Biochemist: Which surface does the binder cover? The target is an EthD domain-containing protein from Sphingomonadales, and the binder is a 79-residue minibinder.

Target: MIKHVGLLKRNPKLTHAEFRDHYERVHAKIGEKYLKGRATKYLRRYLTPLVDETYGVEGDHGFDIIMELWFENEEIYHDTLRHITTPEASAEIIADEEFLFDRSANRFFTVDETESDLGSPGAG

Starting binder: QRRARSEEDQLYYLFMAFHRQASEYYDEFYEAYLERVDDDDDDSEEEEEEYLAQFPAEFAEFLREQFEEFYREQLEEQQ

A model of the two together, with the target as the first chain:
Amino acid sequence: MIKHVGLLKRNPKLTHAEFRDHYERVHAKIGEKYLKGRATKYLRRYLTPLVDETYGVEGDHGFDIIMELWFENEEIYHDTLRHITTPEASAEIIADEEFLFDRSANRFFTVDETESDLGSPGAG
Amino acid sequence: QRRARSEEDQLYYLFMAFHRQASEYYDEFYEAYLERVDDDDDDSEEEEEEYLAQFPAEFAEFLREQFEEFYREQLEEQQ
């Protein structure tokens, strides 16, 4: 499983409500067009900061959303990259990203994860 | 095991070049788009909101032409 993660920042010209509304009504639909039949997951995880004096809540250091794309293997992921890097697909995607995000603040990652076995609560 | 480094690097470079080109045009195109709203004094708030909501599609049409030209130029420089 290949997991691609984006830490994305709202365009400051948009309120949080406007950002979420546009992302779900427009940007996510553009994404579905190019990801249907390819990605196994396309997730938008909207974040609410927790207040913690230790790490400072002063200023805006954050991102507003964690976006995730999951692909079954590298072949599908690579083929998806080819699909979206055509001039037509890129223009549609990028034009909407310029409206929706502060692109200079966006960060993208691949993920290598491990998992603990915590058992079932109350079972034993 | 590892991704195909050369092809993936080329696709990433191309995608980043498209992003840079879009960022270079964004502010000027957006300001010109806003000026068309100011030219119509009788628009309601609803009509202005609908016009502004169409900006991403209008910008996408413009970018398509720029990206196709950039792509063609890249092929010529590599020959």
């Amino acid at each position: 499983m290949i997991k691609h993660v984006g830490l994305l920042k709202r365009n400051p010209k948009l309120t949080h409500a406007e950002f979420r509304d546009h992302y779900e009504r427009v940007h996510a639909k553009i994404g579905e067009k190019y990801l249907k039949g390819r990605a196994t997951k396309y997730l938008r995880r909207y974040l609410t900061p927790l207040v913690d004096e230790t790490y400072g809540v002063e200023g805006d250091h954050g991102f507003d959303i964690i976006m995730e794309l999951w692909f079954e293997n590298e072949e599908i992921y690579h083929d998806t990259l080819r699909h979206i890097t055509t001039p037509e697909a890129s223009a549609e995607i990028i034009a909407d990203e310029e409206f929706l995000f502060d692109r200079s603040a966006n960060r993208f990652f691949t993920v290598d994860e491990t998992e603990s076995d915590l058992g079932s609560p109350g079972a034993g | 095991q590892r991704r195909a480094r050369s092809e993936e690097d080329q696709l990433y470079y191309l995608f980043m070049a498209f992003h840079r080109q879009a960022s270079e045009y964004y502010d000027e195109f957006y300001e010109a788009y806003l000026e068309r709203v100011d030219d119509d004094d009788d628009d309601s708030e609803e009509e202005e909101e609908e016009y502004l909501a169409q900006f991403p599609a209008e910008f996408a049409e413009f970018l398509r032409e720029q990206f196709e030209e950039f792509y063609r130029e890249q092929l010529e420089e590599q020959q």

Structural biologist: A mostly helical stretch of the target, from H78 to R103. Binder helix 1 runs past its L81, R82, T85 and I94, while helix 2 covers its P87, A91, A95 and F99. All structures and changes in binding here are computed, not measured.

Biochemist: What does F15Q/R36K do to the binder?

Structural biologist: The modelled interface improves, making this the working design. F15 lay against the target's T85 and I94; glutamine stays beside T85 and hydrogen-bonds to it. Binder L11, L14 and F18 also settle against T85. Position 36 makes no lasting contact, so the new hydrogen bond is the likelier cause, though the swaps are not separated.

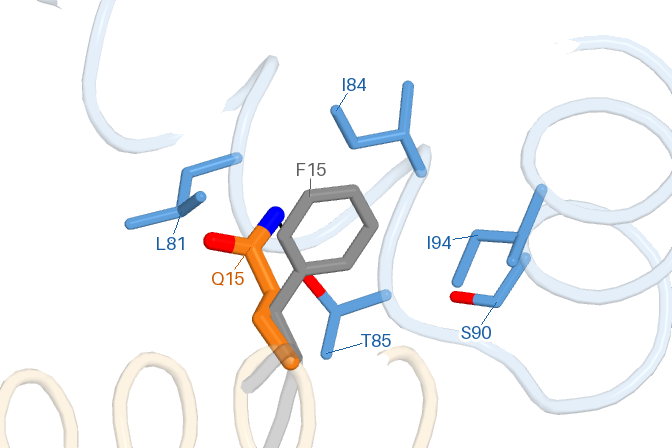
F15Q near target T85, S90 and I94, with the old side chain gray, the new one orange and target residues blue. Dashes in these pictures mark polar contacts in a single prediction; a bond that most other predictions lack is treated as absent in the text.

Biochemist: And L14F/A60V on that background?

Structural biologist: The modelled interface deteriorates sharply, and the binder cannot be placed reliably. L14 rested on the target's T85, and A60 grazed its A91, E92 and A95. Both swaps add bulk, so crowding at either is plausible.

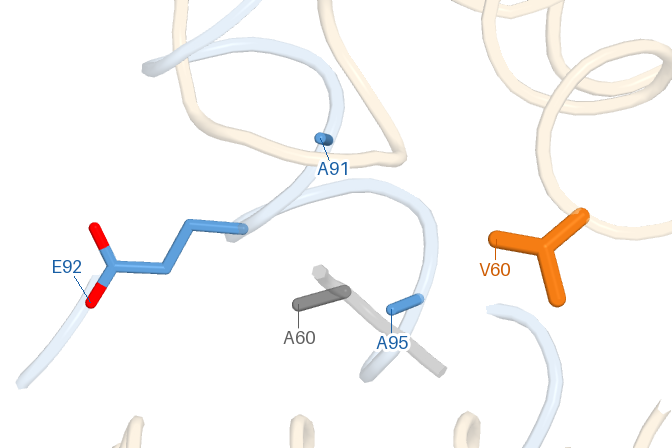
An overlay of A60V beside target A91, E92 and A95.

Biochemist: What about F18M/A60R?

Structural biologist: A large deterioration, again without a trustworthy pose. Methionine replaces a rigid ring that lay against the target's T85 and S90, while arginine enlarges position 60. Either could be responsible.

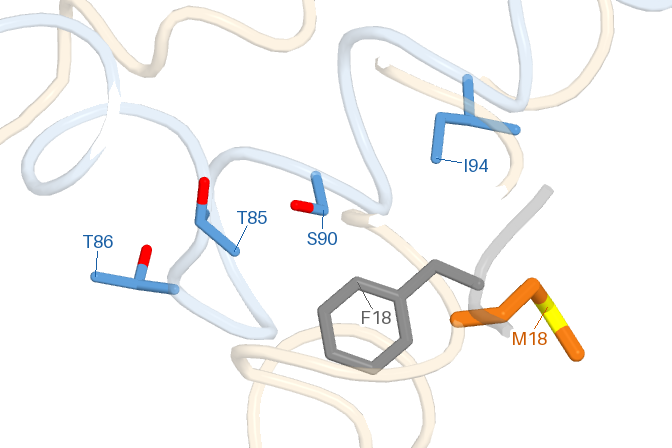
An overlay of F18M near target T85, T86, S90 and I94.

Biochemist: How does E8N/H19Y fare?

Structural biologist: The modelled interface deteriorates greatly, leaving the binder's placement uncertain. E8 hydrogen-bonded to the target's H78, and H19 touched its I94 and hydrogen-bonded to its R103. Shorter asparagine or bulkier tyrosine may disturb those arrangements.

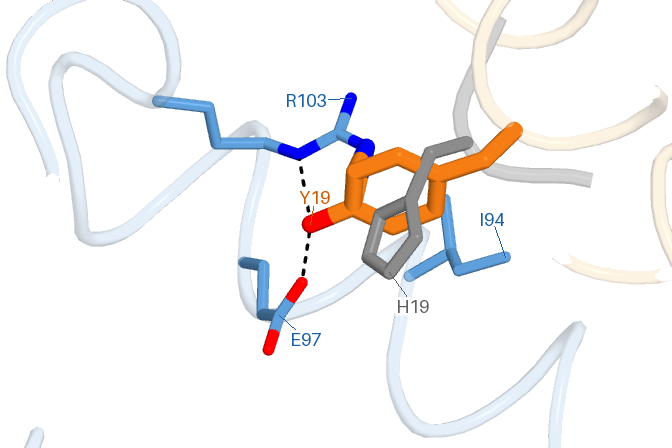
H19Y with target I94, E97 and R103.

Biochemist: And E8M/H19R, at the same positions?

Structural biologist: This improves the modelled interface, and both swaps are carried forward. Methionine gives up the hydrogen bond but spreads across the target's Y77, H78 and L81, which suit a flexible, nonpolar chain. R19 keeps contact with target I94 and R103 and adds a salt bridge to E97, despite the nearby positive charge of R103. Either swap could supply the gain.

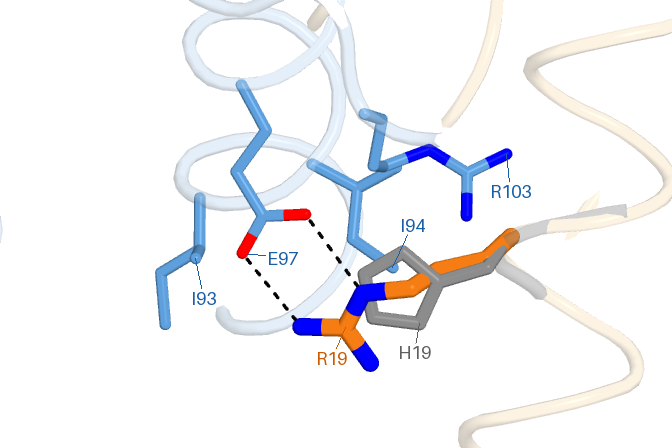
H19R among target I93, I94, E97 and R103.

Biochemist: What happens with R19Y/E31D?

Structural biologist: The modelled interface deteriorates markedly. Tyrosine still touches the target's I94 and R103, but cannot form the salt bridge to E97. Farther along the helix, binder E7 loses target H78 and M8 loses target Y77. Position 31 stays clear of the target, so suspicion falls on position 19.

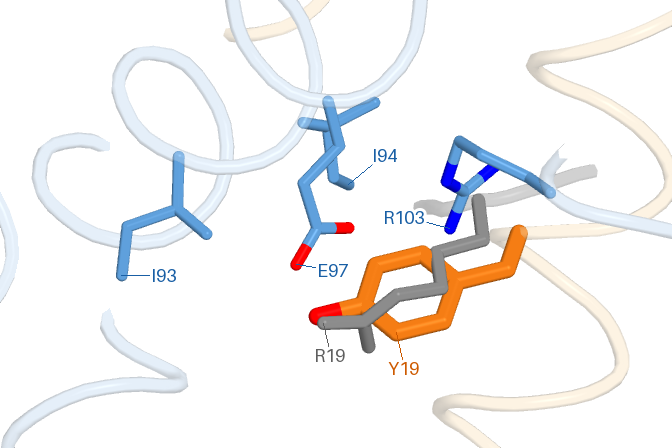
R19Y among target I93, I94, E97 and R103.

Biochemist: What comes of S23D/P56I?

Structural biologist: The modelled interface improves, and this becomes the working design. S23 hydrogen-bonded to the target's E98 and R103; aspartate makes a salt bridge with R103 and a backbone hydrogen bond with E98, although it sits near that residue's negative charge. Isoleucine keeps proline's contacts with target D96 and F99 and adds A95, while binder L52 reaches F99. Charge pairing and fuller nonpolar contact may both help, even though binder Y12 leaves target Y77 and L81.

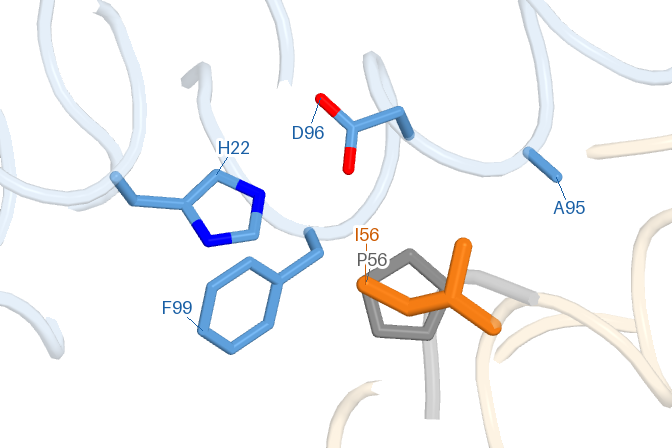
P56I with target H22, A95, D96 and F99.

Biochemist: What about R19Y/F55M?

Structural biologist: The modelled interface deteriorates heavily, and the binder adopts another pose. Y19 lies against the target's T85, S90 and I94, away from E97 and R103. Position 55 only brushes the target, at F99 before and A95 after.

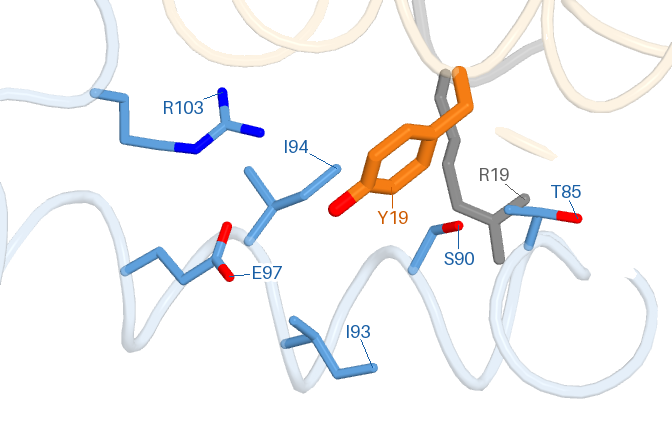
An overlay of R19Y with target T85, S90, I94, E97 and R103.

Biochemist: And F55M in E49D/F55M?

Structural biologist: The modelled interface is essentially unchanged, so the working design stays. The shorter aspartate loses a salt bridge to the target's R25 but also escapes its acidic D21, and M55 loses the faint contact with target F99. Both positions look peripheral, which points toward R19Y in the previous variant.

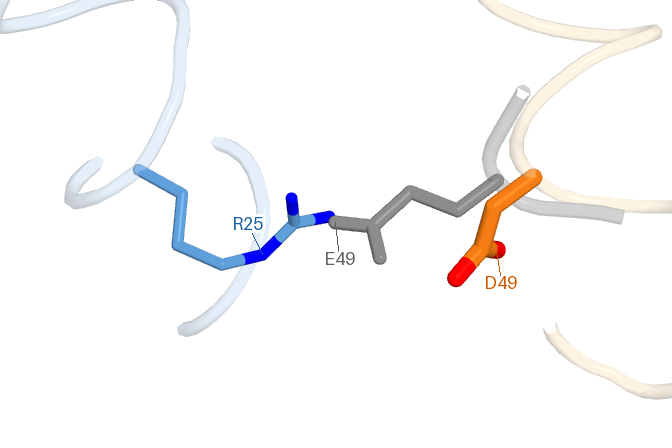
E49D near target R25.

Biochemist: How about R19Y/Y26F?

Structural biologist: A severe deterioration, with no dependable pose. The arginine that paired with target E97 is gone, as is the hydroxyl of a ring that lay on target E98 and F99. Their effects cannot be separated here.

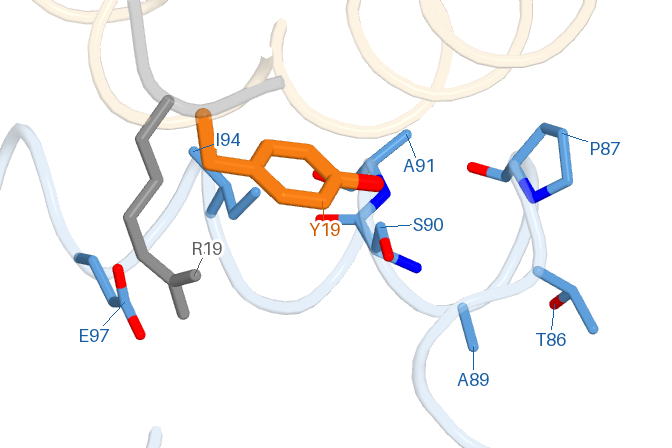
An overlay of R19Y with target S90, I94 and E97.

Biochemist: What does Q10A/R19Y give?

Structural biologist: The modelled interface deteriorates steeply, and the binder shifts. Y19 moves to the target's T85 and S90, binder E7 loses its salt bridge with target R82, and L11 leaves target L81 and R82. Position 10 has no persistent contact either way, again suggesting the tyrosine.

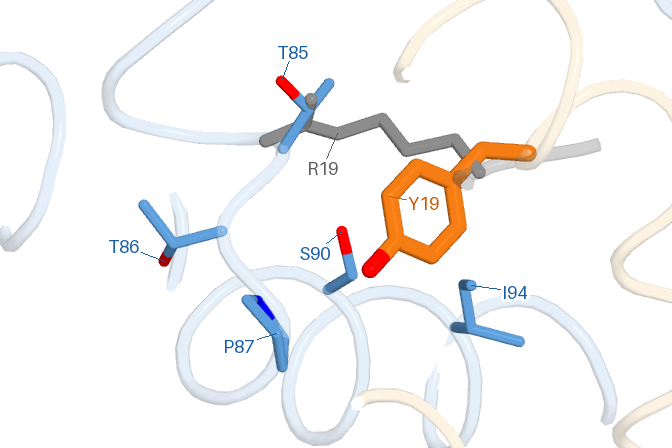
An overlay of R19Y near target T85, P87, S90 and I94.

Biochemist: And Y12F/L34E?

Structural biologist: Here the modelled interface deteriorates substantially. Y12 had no stable contact, but F12 lies on the target's H78, L81 and R82 in a shifted pose. Binder L11 loses L81 and R82, and E7 loses its salt bridge to R82. Position 34 stays off the target. The more hydrophobic ring may compete for L11's place.

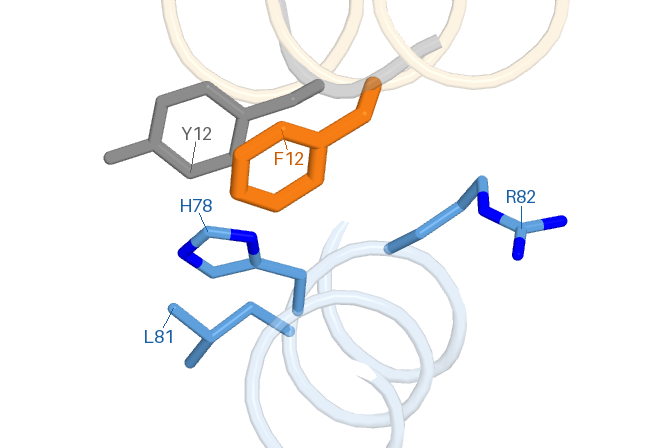
An overlay of Y12F beside target H78, L81 and R82.

Biochemist: What about R19Y/Q74F?

Structural biologist: The modelled interface deteriorates by a wide margin. The binder slides, with Y19 on the target's T85 and S90, while binder L11 and L14 lose T85 and E7 loses its salt bridge to target R82. Neither residue at position 74 engages the target.

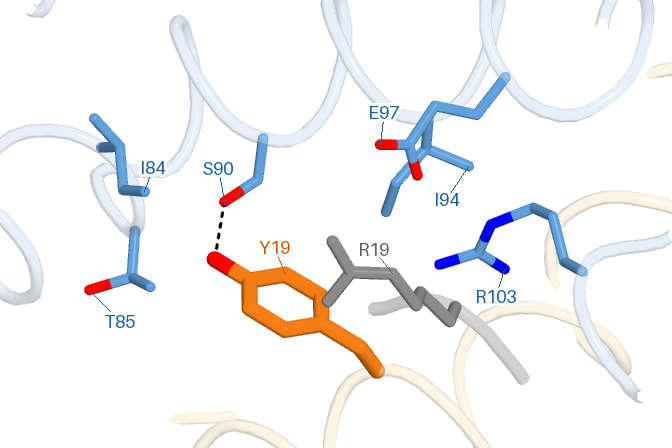
R19Y with target T85, S90, I94, E97 and R103.

Biochemist: How does Y26F/L34E turn out?

Structural biologist: The modelled interface holds about level, and neither swap is kept. F26 covers the target's E98 and F99 as tyrosine did, so the hydroxyl seems dispensable here. E34 gains a salt bridge with target K13, without net benefit. Its tolerance makes Y12F the likelier culprit in Y12F/L34E.

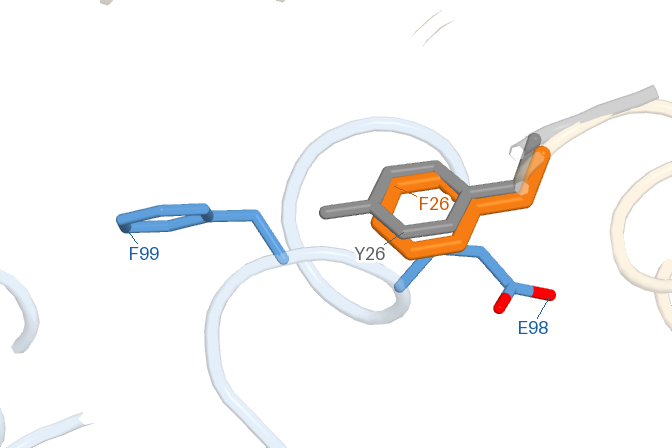
Y26F beside target E98 and F99.

Biochemist: And Y26F/R64A?

Structural biologist: That deteriorates the modelled interface considerably, with the binder in a different orientation. F26 leaves the target's F99 and touches its I94, A95, E98 and R103. R64 lay against target E88, whereas alanine touches P87. Removing a positive charge beside that glutamate might loosen helix 2, but the pairing with Y26F may matter.

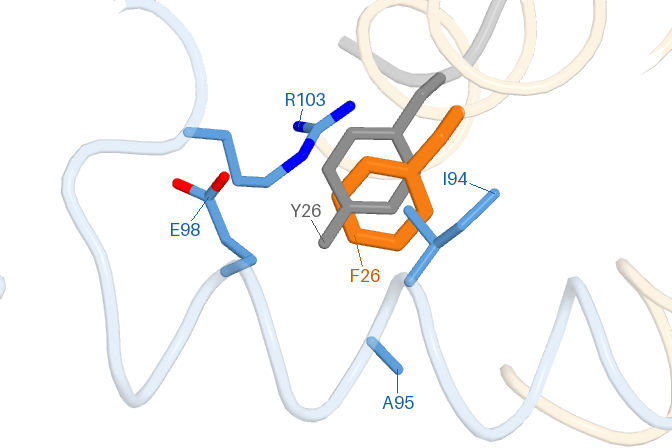
An overlay of Y26F with target I94, A95, E98 and R103.

Biochemist: What about R19Y/R64A?

Structural biologist: There is no appreciable change in the modelled interface, and the working design stands. Y19 stays on the target's I94 and R103 and hydrogen-bonds to E97, perhaps replacing the salt bridge. A64 only skims target P87 and A91. So tyrosine can fit, seemingly when it engages E97, and R64 is not indispensable. The contacts do not explain why this particular pair is tolerated.

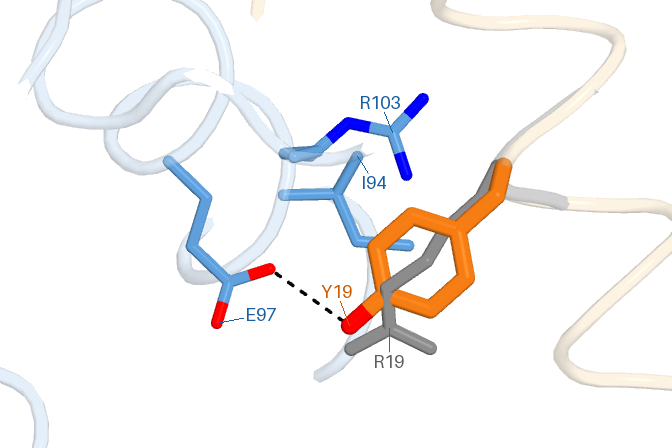
R19Y with target I94, E97 and R103.

Biochemist: And F18M/R19Y?

Structural biologist: The modelled interface deteriorates strongly, and the binder is displaced. M18 loses the ring's contacts with target T85 and S90, and Y19 retains only target R103. Binder E7 and L11 also lose partners around target R82. Both swaps appear in other poor variants, so neither takes sole blame.

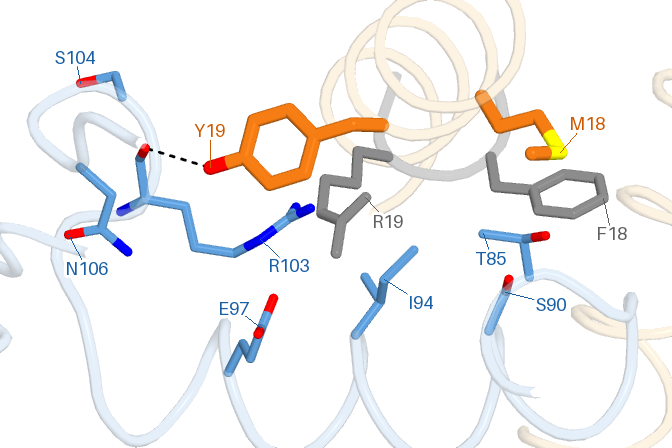
R19Y and F18M near target T85, S90, I94, E97 and R103.

Biochemist: Which design comes out best overall?

Structural biologist: The one carrying E8M/F15Q/H19R/S23D/R36K/P56I. Its modelled interface is much improved over the start and is predicted with confidence.

Final binder: QRRARSEMDQLYYLQMAFRRQADEYYDEFYEAYLEKVDDDDDDSEEEEEEYLAQFIAEFAEFLREQFEEFYREQLEEQQ

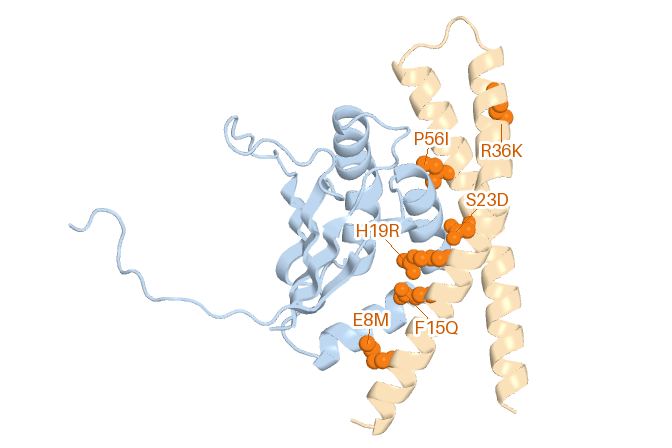
The final complex, with the target pale blue, the binder pale orange and side chains that differ from the start as orange spheres.

Biochemist: So what does this target want from a binder?

Structural biologist: On helix 1, the predictions favor nonpolar M8 and L11 over the target's Y77 to R82 patch, with acidic E7 paired to R82. Around target T85, they favor leucine at binder position 14, hydrogen-bonding glutamine at 15 and an aromatic ring at 18. Complementary charges follow, with binder R19 meeting target E97 and D23 meeting target R103, then an aromatic residue at 26 over target E98 and F99.

On helix 2, they favor isoleucine at 56 against target A95 and F99. Binder F59, L63, F67 and Y71 continue that hydrophobic face toward target P87, though they are never varied.

Because the swaps come in pairs, individual preferences remain inferences. The predictions argue against tyrosine at 19, which is tolerated only alongside R64A, and against combining Y26F with R64A. They also suggest avoiding phenylalanine at 12 or 14, methionine at 18 and larger side chains at 60. Extra contacts are no guarantee of a better modelled interface, especially when helix 1 slips from its place on the target's L81, R82 and T85.